Building a nanobody interface on the RNase E inhibitor RraB

The target is the ribonuclease E inhibitor RraB from Betaproteobacteria, a protein that restrains an RNA-cutting enzyme; the chain used here may be only one domain of it. The site poses a problem of mixed charge. Aspartates and a glutamate lie close to several arginines, with a few hydrophobic and aromatic side chains among them. A binder must therefore match positive to negative over short distances and still find greasy surface to cover. All structures and binding outcomes described here were computed, and none was measured.

Target sequence: MQDTWPSDADGDVFRRLASDDFDFSMSHSIDFNVDFDSWPPSPDLVTVLKNQYPKLRVFEPRDGYRGYIQFVVDAKLTYELVMFVQSEVSALVRSYGGICESWGVMNK

The binder is a nanobody, a single antibody domain that makes contact mainly through three loops, CDR1, CDR2 and CDR3. Its residues are numbered sequentially along the chain shown.

Starting binder sequence: QVQLQESGGGLVQAGGSLRLSCAASGSTSTIDFMGWYRQAPGKEREQVAGIFRSGRTYYADSVKGRFTISRDNDTVYLQMNSLKPEDTAVYYCAARDKYSGVNREEYPYWGQGTQVTVSS

The predicted pose of the binder on its target:
């Protein structure tokens, strides 16, 4: 059985990607999403995030969907990377009402 | 493959209460958000409430203080108190996967909807 990744939500995503023949050996543009309990986020927070993650976009609320911040990390996709980024960013944004718990890889 | 089944809708007098349930089944371990939307005749669909995997909650201003969302494993509940005629709508459960790709604005999983009618 697959024991490469832990039995958690992120590990399940990795198992799904593996079953879809995702190429873990090359670098990808990995987007991470920050959700907020209210909109807009503090401008100070946006500045701090952009300094650490220069490839950052702010998506305004639209068509009934909530706004969010998305930033990109160019790297090989690993479980350790996504857990680290989600944890560090969630800690940074928590006091601003934010959370980072979702991510994806751009389809090209 | 996630299926969402709503229940608990119905007819209630103004001031009354209803509790909606949304049971998720299938490959649910990667769901990072579940919530409720509603659409009244002639109006745009609006987000009502949501709950993240972390336990954080969101409420639209129009329902704050009257509605409470909660989660028990793969089932999400919406307790609706002090109901008003303007709460009359079809209520839809929606769920989001933590693996979202480029466009996060789409919810890949929706229920079929449950009617809530509040009579004056």
């Amino acid at each position: 059985m697959q024991d490469t990744w832990p039995s958690d939500a992120d590990g399940d995503v990795f198992r799904r990607l593996a079953s879809d023949d995702f190429d873990f050996s090359m670098s990808h543009s990995i987007d991470f999403n920050v959700d907020f309990d209210s909109w807009p986020p503090s401008p100070d927070l946006v500045t701090v995030l952009k300094n650490q993650y220069p490839k950052l976009r702010v998506f305004e609320p639209r068509d009934g969907y909530r706004g969010y911040i998305q930033f990109v990390v160019d790297a090989k996709l690993t479980y350790e990377l996504v857990m680290f980024v989600q944890s560090e960013v969630s800690a940074l944004v928590r006091s601003y009402g934010g959370i980072c718990e979702s991510w994806g890889v751009m389809n090209k | 493959q996630v299926q969402l089944q709503e229940s608990g809708g119905g007819l209630v007098q103004a001031g009354g209460s209803l509790r909606l349930s949304c049971a998720a089944s299938g490959s649910t371990s990667t769901i990072d958000f579940m919530g409720w939307y509603r659409q009244a005749p002639g109006k745009e669909r609006e987000q009502v409430a949501g709950i993240f995997r972390s336990g954080r909650t969101y409420y639209a201003d129009s329902v704050k203080g009257r509605f409470t969302i909660s989660r028990d494993n793969d089932t999400v509940y919406l307790q609706m108190n002090s109901l008003k005629p303007e709460d009359t709508a079809v209520y839809y459960c929606a769920a989001r996967d933590k693996y979202s790709g480029v466009n996060r604005e789409e919810y890949p999983y929706w229920g079929q909807g449950t009617q809530v009618t509040v009579s004056s």

In the starting model, CDR3 did most of the work. Binder Lys98 and Arg104 paired with target Asp10 and Asp35, binder Asp97 paired with target Arg16, and binder Tyr99 covered target Val13, Leu17 and Trp103. CDR1 and CDR2 added contacts around target Asp12, Arg66 and Gly97. This was the first reference, and each variant was compared with the best design up to that point.

1. Basically, Tyr99→Arg pushed predicted binding sharply downward. In the reference, this CDR3 tyrosine lay against target Val13, Leu17, Trp103 and Gly104, and its side chain hydrogen-bonded to the backbone of Val105. The arginine variant gave no dependable pose, so its new contacts cannot be read. A likely reason is that a charged side chain suits this largely hydrophobic patch poorly. The reference was unchanged.

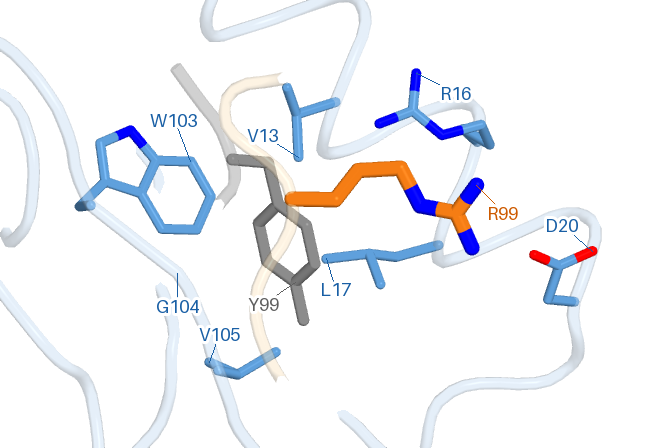
Tyr99→Arg, with the old side chain in gray, the new one in orange and target residues including Val13, Leu17, Trp103 and Val105 in blue. Only one of the repeated predictions is pictured each time, with dashes for its possible hydrogen bonds; only those that persist from model to model count as bonds in the text.

2. Thr30→Ser/Arg104→Tyr is worth a look, because it impaired predicted binding to the target. Residue 30 is in CDR1, where serine kept the hydrogen bond to target Arg16 but lost the contact with Asp12 and Val13. Residue 104 is in CDR3. Its arginine had formed a salt bridge with target Asp35, and the tyrosine replaced that with hydrogen bonds to Asp35 and Arg66. Tyr99 also lost its hydrogen bond to the Val105 backbone. Losing a positive charge beside Asp35 may have contributed, but the two swaps were made together and their effects cannot be separated. The reference stood.

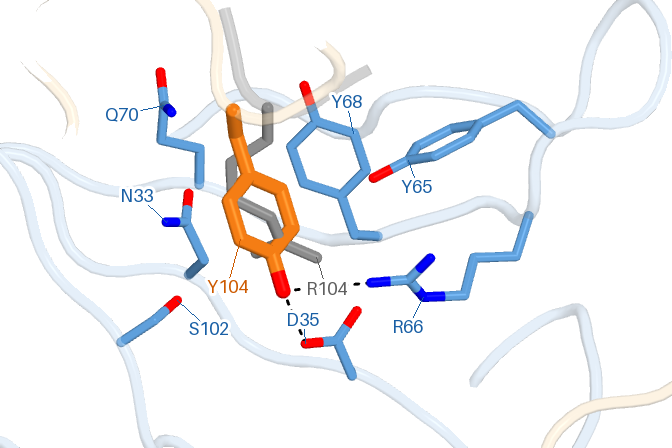
Arg104→Tyr, shown with target residues including Asn33, Asp35, Arg66, Tyr68 and Ser102.

3. Arg104→Ile in the binder, when compared with the reference, produced far looser predicted binding. This swap tested position 104 alone. The arginine had paired with target Asp35, hydrogen-bonded to Ser102 and rested against Asn33 and Tyr68, while tolerating the like charge of nearby Arg66. With isoleucine, the computation did not settle on a reliable pose. The probable reason is that isoleucine has neither the charge nor the polarity to answer an aspartate. The reference did not change.

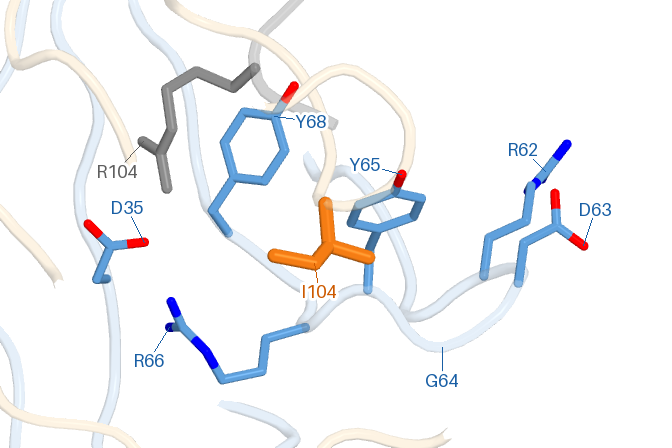
Arg104→Ile, laid onto the earlier design's pose, with target residues including Asp35, Tyr65, Arg66 and Tyr68.

4. The predicted interaction made by the Lys98→Asn variant lost a great deal of strength against the reference. Lys98, in CDR3, had been the busiest residue in the interface. Its side chain formed a salt bridge with target Asp10 and hydrogen bonds to Gln86 and the Glu101 backbone, while its own backbone bonded to that of Trp103. The asparagine variant had no trustworthy pose. Asparagine is shorter and uncharged, so it probably could not replace the pairing with Asp10. The reference was kept.

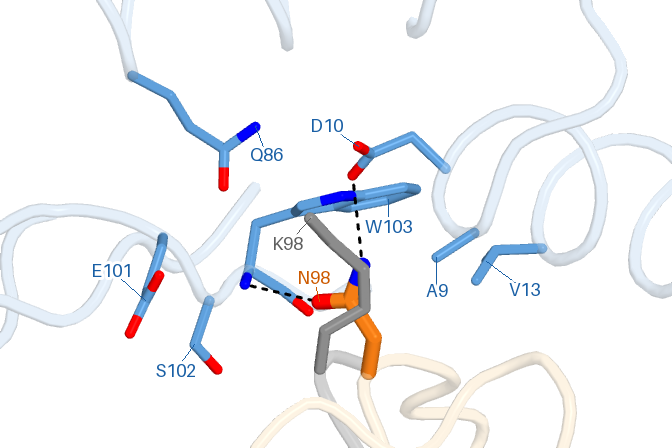
Lys98→Asn, shown with target residues including Asp10, Gln86, Glu101 and Trp103.

5. With Phe33→Glu, the predicted affinity of the binder for the target fell. Phe33, in CDR1, had lain against target Arg66, and the glutamate formed a salt bridge with that same arginine. Elsewhere, binder Gln47 gained a backbone-to-backbone hydrogen bond with Gly64 and binder Ser54 gained one with Glu101, but binder Arg96 lost its salt bridge with Asp35. On paper the gains look at least equal to the loss, so the contacts do not explain the result. The earlier reference remained.

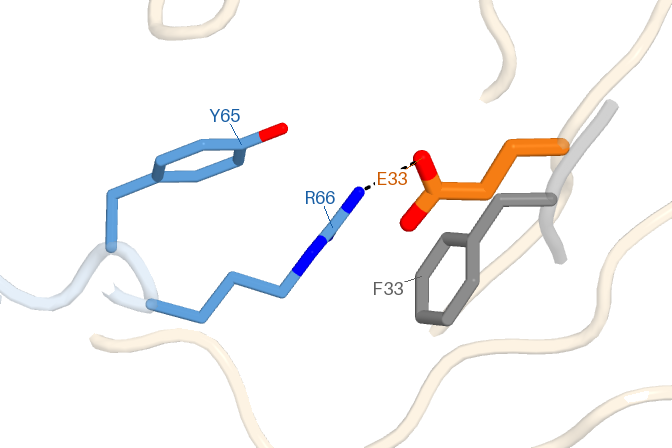
Phe33→Glu, shown with target residues Tyr65 and Arg66.

6. The Ser100→Tyr/Arg104→Lys variant was predicted to bind the target much worse. Both positions are in CDR3. Ser100 had hydrogen-bonded to target Asn33 and, through its backbone, to Trp103; Arg104 had its salt bridge with Asp35. No dependable pose emerged for the pair. Lysine keeps the positive charge, so the bulk of tyrosine in place of a small serine may be the problem, but nothing here isolates either swap. The reference was retained.

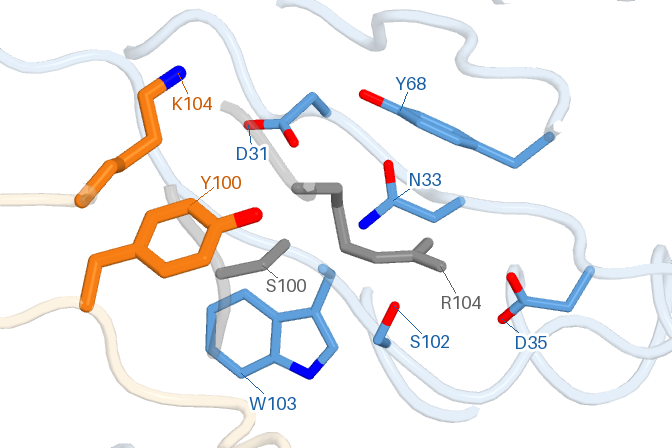
Ser100→Tyr/Arg104→Lys, laid onto the earlier design's pose, with target residues including Asn33, Asp35, Ser102 and Trp103.

7. Basically, Glu105→Phe/Tyr107→Met pushed predicted binding far downward. These residues sit late in CDR3, near target Tyr65. Glu105 had lain against Tyr65 and hydrogen-bonded to it through its backbone. Phe105 instead touched Phe59, Tyr65 and Tyr68, without that hydrogen bond, and Met107 still met Tyr65 as the tyrosine had. The new contacts look respectable and do not account for so large a drop, nor can the blame be divided between the swaps. The reference held.

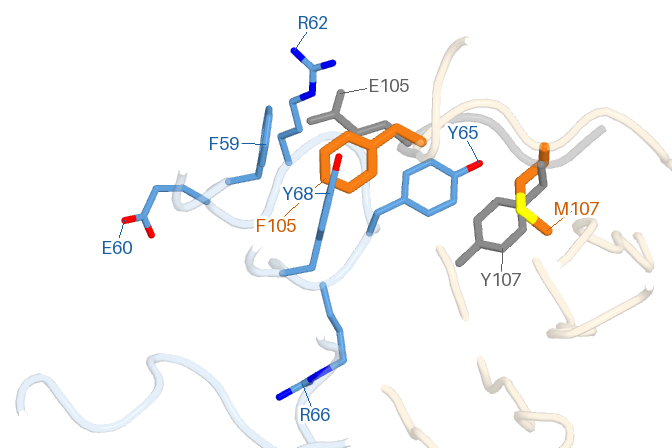
Glu105→Phe/Tyr107→Met, shown with target residues including Phe59, Tyr65 and Tyr68.

8. Asp97→Gln is worth a look, because it greatly impaired predicted binding to the target. Asp97, in CDR3, had one clear job, a salt bridge with target Arg16. Glutamine is polar but neutral, and the variant had no reliable pose. The likeliest reading is that Arg16 needs a negative partner here, and polarity alone is a poor substitute. The reference stayed in place.

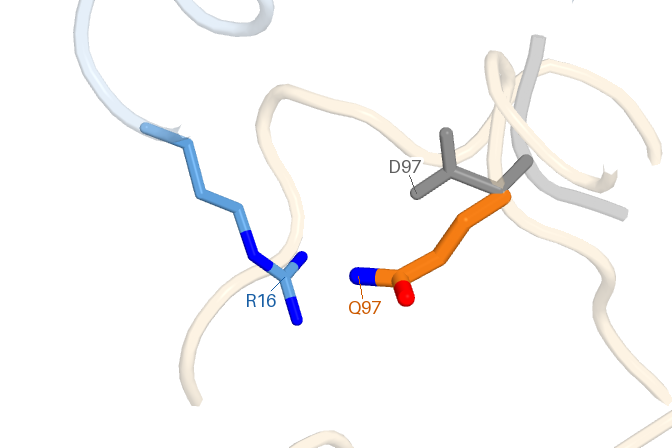
Asp97→Gln, shown with target residue Arg16.

9. Asp32→Pro in the binder, when compared with the reference, produced far looser predicted binding. Asp32, in CDR1, had only grazed target Glu101 and Ser102, so there was little contact to lose. The proline variant nevertheless lacked a credible pose. The contacts do not explain so large an effect. The reference was not replaced.

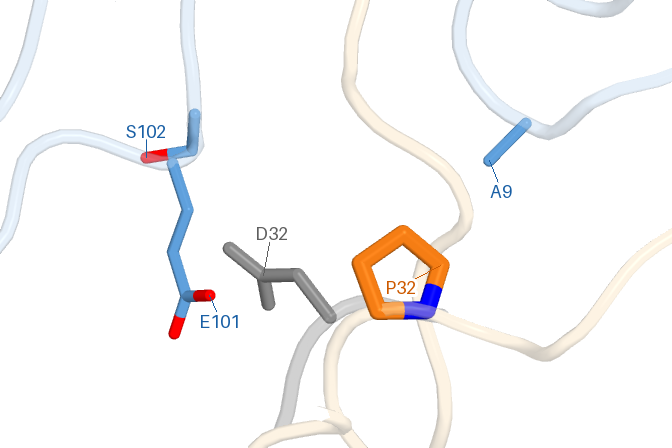
Asp32→Pro, shown with target residues Ala9, Glu101 and Ser102.

10. The predicted interaction made by the Tyr99→Leu variant lost much of its strength against the reference. This CDR3 position had already been tried with arginine. Leucine is hydrophobic, as the surroundings of Val13, Leu17 and Trp103 would seem to invite, yet again no dependable pose appeared. Leucine lacks both the aromatic ring and the hydroxyl of tyrosine, which suggests that greasy character alone is not enough here. The reference was unaltered.

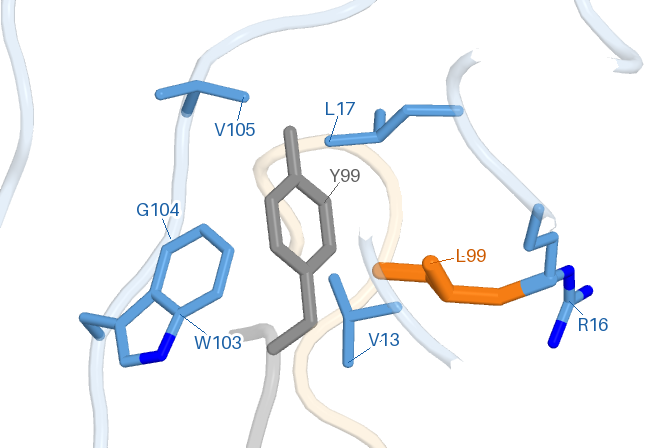
Tyr99→Leu, shown with target residues including Val13, Leu17, Trp103 and Val105.

11. With Phe52→Tyr/Tyr107→Trp, the predicted affinity of the binder for the target rose by a large margin. In CDR2, Phe52 had lain against target Asp35 and Arg66; Tyr52 hydrogen-bonded to both and also touched Ile99. In CDR3, Trp107 kept the contact with Tyr65. Elsewhere, binder Arg45 gained hydrogen bonds to Tyr65 and the Asp63 backbone, and Ser100 gained one to Asp31, while Arg104 lost its bond to Ser102. The added hydroxyl at 52 offers a plausible reason, since it brings polarity to a charged spot, but the swaps came together and neither can claim the gain. This variant became the new reference, with Tyr52 and Trp107 carried forward.

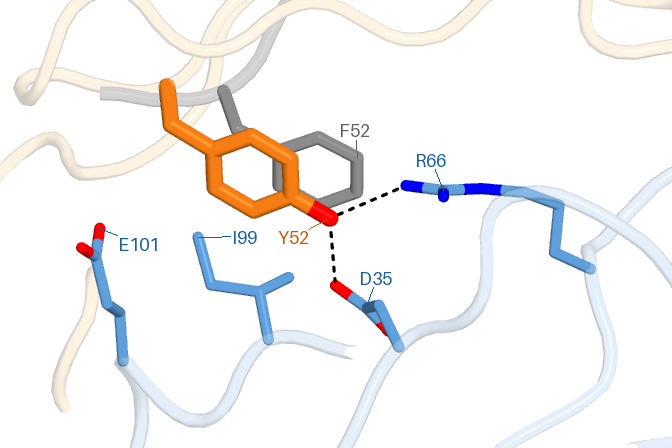
Phe52→Tyr, shown with target residues Asp35, Arg66, Ile99 and Glu101.

12. The Arg104→Ser variant was predicted to bind the target much worse. In the new reference, Arg104 still paired with target Asp35 and rested against Asn33 and Tyr68. Serine made no lasting contact with the target at all, and binder Arg45 lost its hydrogen bonds to Tyr65 and the Asp63 backbone. Serine is small and neutral, so it probably could neither reach nor balance the aspartate. The reference kept Arg104.

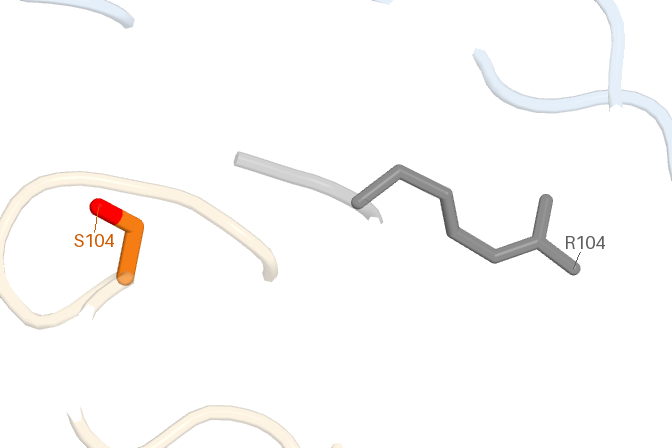
Arg104→Ser, with the old binder laid onto the new pose; no target residue is close enough to be drawn.

13. Basically, Asp32→Asn pushed predicted binding upward. In the reference, this CDR1 aspartate sat against target Glu101, negative beside negative. Asparagine, nearly the same size but neutral, hydrogen-bonded to both the side chain and the backbone of Glu101. Binder Arg96 also gained a salt bridge with Glu101, and Tyr52 came into contact with it. Relief of the charge repulsion is the likely reason. Asn32 joined Tyr52 and Trp107 in the new reference.

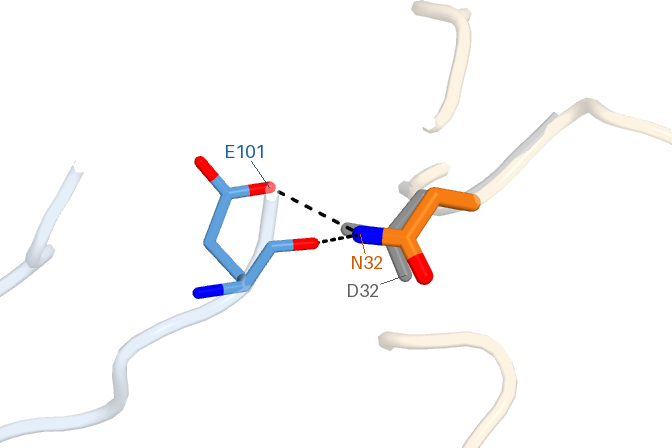
Asp32→Asn, shown with target residue Glu101.

14. Arg96→Ser/Arg104→Glu is worth a look, because it severely impaired predicted binding to the target. Both CDR3 arginines had formed salt bridges with target Asp35 and Glu101. After the swaps, neither residue kept a steady contact, and Asn32 and Tyr52 lost their hydrogen bonds to Glu101 and Asp35 respectively. The pair removed one positive charge and reversed another beside two acids, which probably explains the collapse, though not how much each swap contributed. The reference was undisturbed.

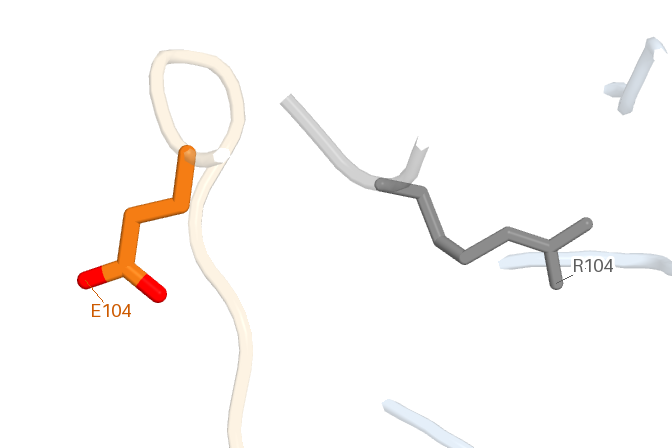
Arg104→Glu, with the old binder laid onto the new pose; no target residue is close enough to be drawn.

15. Tyr58→Gln in the binder, when compared with the reference, produced looser predicted binding. Tyr58, in CDR2, had rested against target Asp37 and Arg66. Glutamine only skimmed these residues and Phe36. Losses spread further: Tyr52 gave up its hydrogen bond to Arg66, and Arg96 its salt bridge with Glu101. Glutamine has no aromatic ring, so it probably covered this surface less well. Tyr58 stayed in the reference.

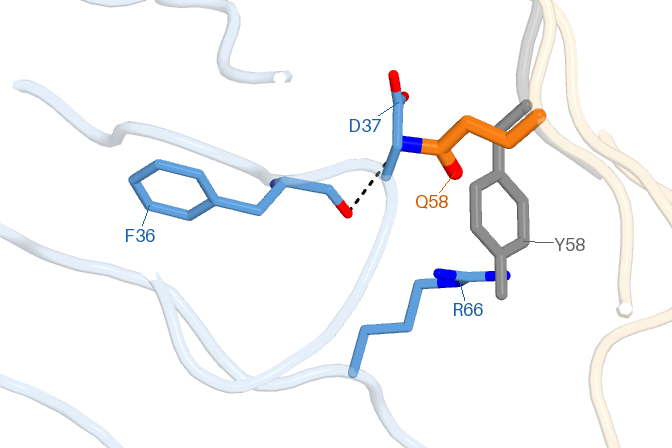
Tyr58→Gln, shown with target residues Phe36, Asp37 and Arg66.

16. The predicted interaction made by the Arg56→His variant kept the strength of the reference. Arg56, in CDR2, had formed a salt bridge with target Asp37 and hydrogen bonds to the backbone of Gly97 and Gly98, with the like charge of Arg94 nearby. Histidine lost the glycine bonds but kept a hydrogen bond to Asp37 and the contact with Ile99. Keeping a polar partner for Asp37 may be why little changed. With no gain, the reference retained Arg56.

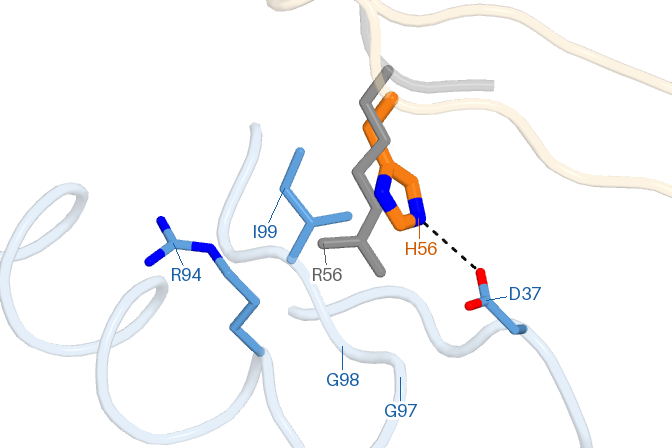
Arg56→His, shown with target residues Asp37, Arg94, Gly97, Gly98 and Ile99.

17. With Tyr52→Asn, the predicted affinity of the binder for the target fell steeply. Tyr52 had hydrogen-bonded to target Asp35 and Arg66 and touched Ile99 and Glu101. Asparagine bonded only to Glu101. Nearby, Gln47 lost its hydrogen bond to Arg66, and Asn32 lost one of its bonds to Glu101. Asparagine is polar but much smaller and not aromatic, so it probably could not span the same group of residues. Tyr52 remained in the reference.

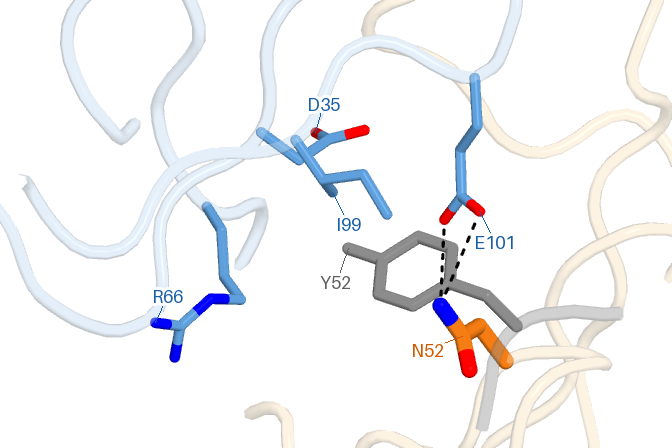
Tyr52→Asn, shown with target residues Asp35, Arg66, Ile99 and Glu101.

18. The Tyr58→Phe/Tyr99→Ser variant was predicted to bind the target worse. Phe58 kept the contacts with target Asp37 and Arg66. Ser99 kept only Val13, losing Leu17, Trp103, Gly104 and the hydrogen bond to the Val105 backbone. The contacts suggest that the small serine did more of the harm, but the swaps were not tested apart. The reference stood once more.

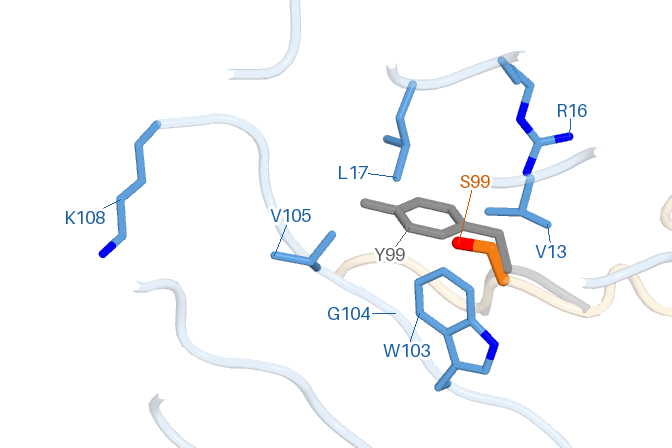
Tyr99→Ser, shown with target residues including Val13, Leu17, Trp103 and Val105.

The best design overall was therefore the reference set by Asp32→Asn, which carries Asn32, Tyr52 and Trp107. It was predicted to bind far better than the starting binder.

Final binder sequence: QVQLQESGGGLVQAGGSLRLSCAASGSTSTINFMGWYRQAPGKEREQVAGIYRSGRTYYADSVKGRFTISRDNDTVYLQMNSLKPEDTAVYYCAARDKYSGVNREEWPYWGQGTQVTVSS

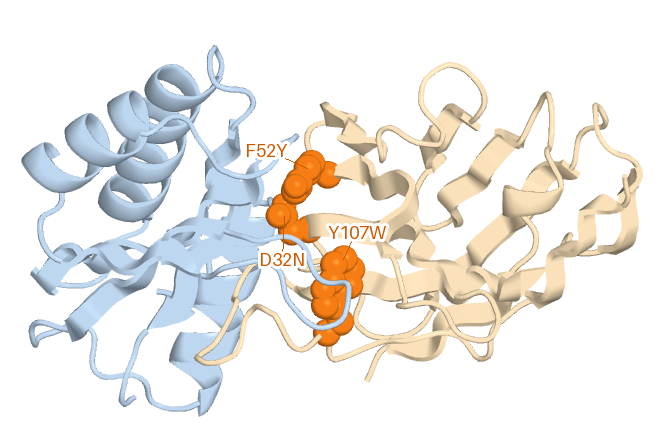
The whole final complex, with the target in pale blue, the binder in pale orange and the side chains that differ from the start as orange spheres.

What this target wants from a binder, as far as the predictions show, is charge placed with care around a few well-chosen aromatic rings. In CDR3, they favor arginine at 104, facing target Asp35 and Glu101. Every replacement tried there ranked lower, although tyrosine, lysine and glutamate were each tested alongside another swap. They also favor lysine at 98 for Asp10 and aspartate at 97 for Arg16. Arg96 appears useful against the same acids as Arg104, but it was never tested alone.

Tyrosine is favored at 99, over the patch formed by Val13, Leu17 and Trp103; arginine and leucine both failed there on their own. In CDR2, tyrosine at 52 combines a ring with a polar group between Asp35 and Arg66, and asparagine was a poor replacement. An aromatic residue at 58 looks better than glutamine, while position 56 accepted histidine without a predicted cost. In CDR1, neutral asparagine at 32 suits Glu101 better than aspartate, and phenylalanine at 33 outranked glutamate. Tryptophan at 107 fits beside Tyr65, but its own share of the gain is unknown.

The predictions advise against negative charge facing Asp35 or Glu101, against neutral stand-ins for the salt-bridging residues at 97, 98 and 104, and against proline at 32. They also carry a caution: a swap that gains a contact, as Phe33→Glu did, can still rank lower overall.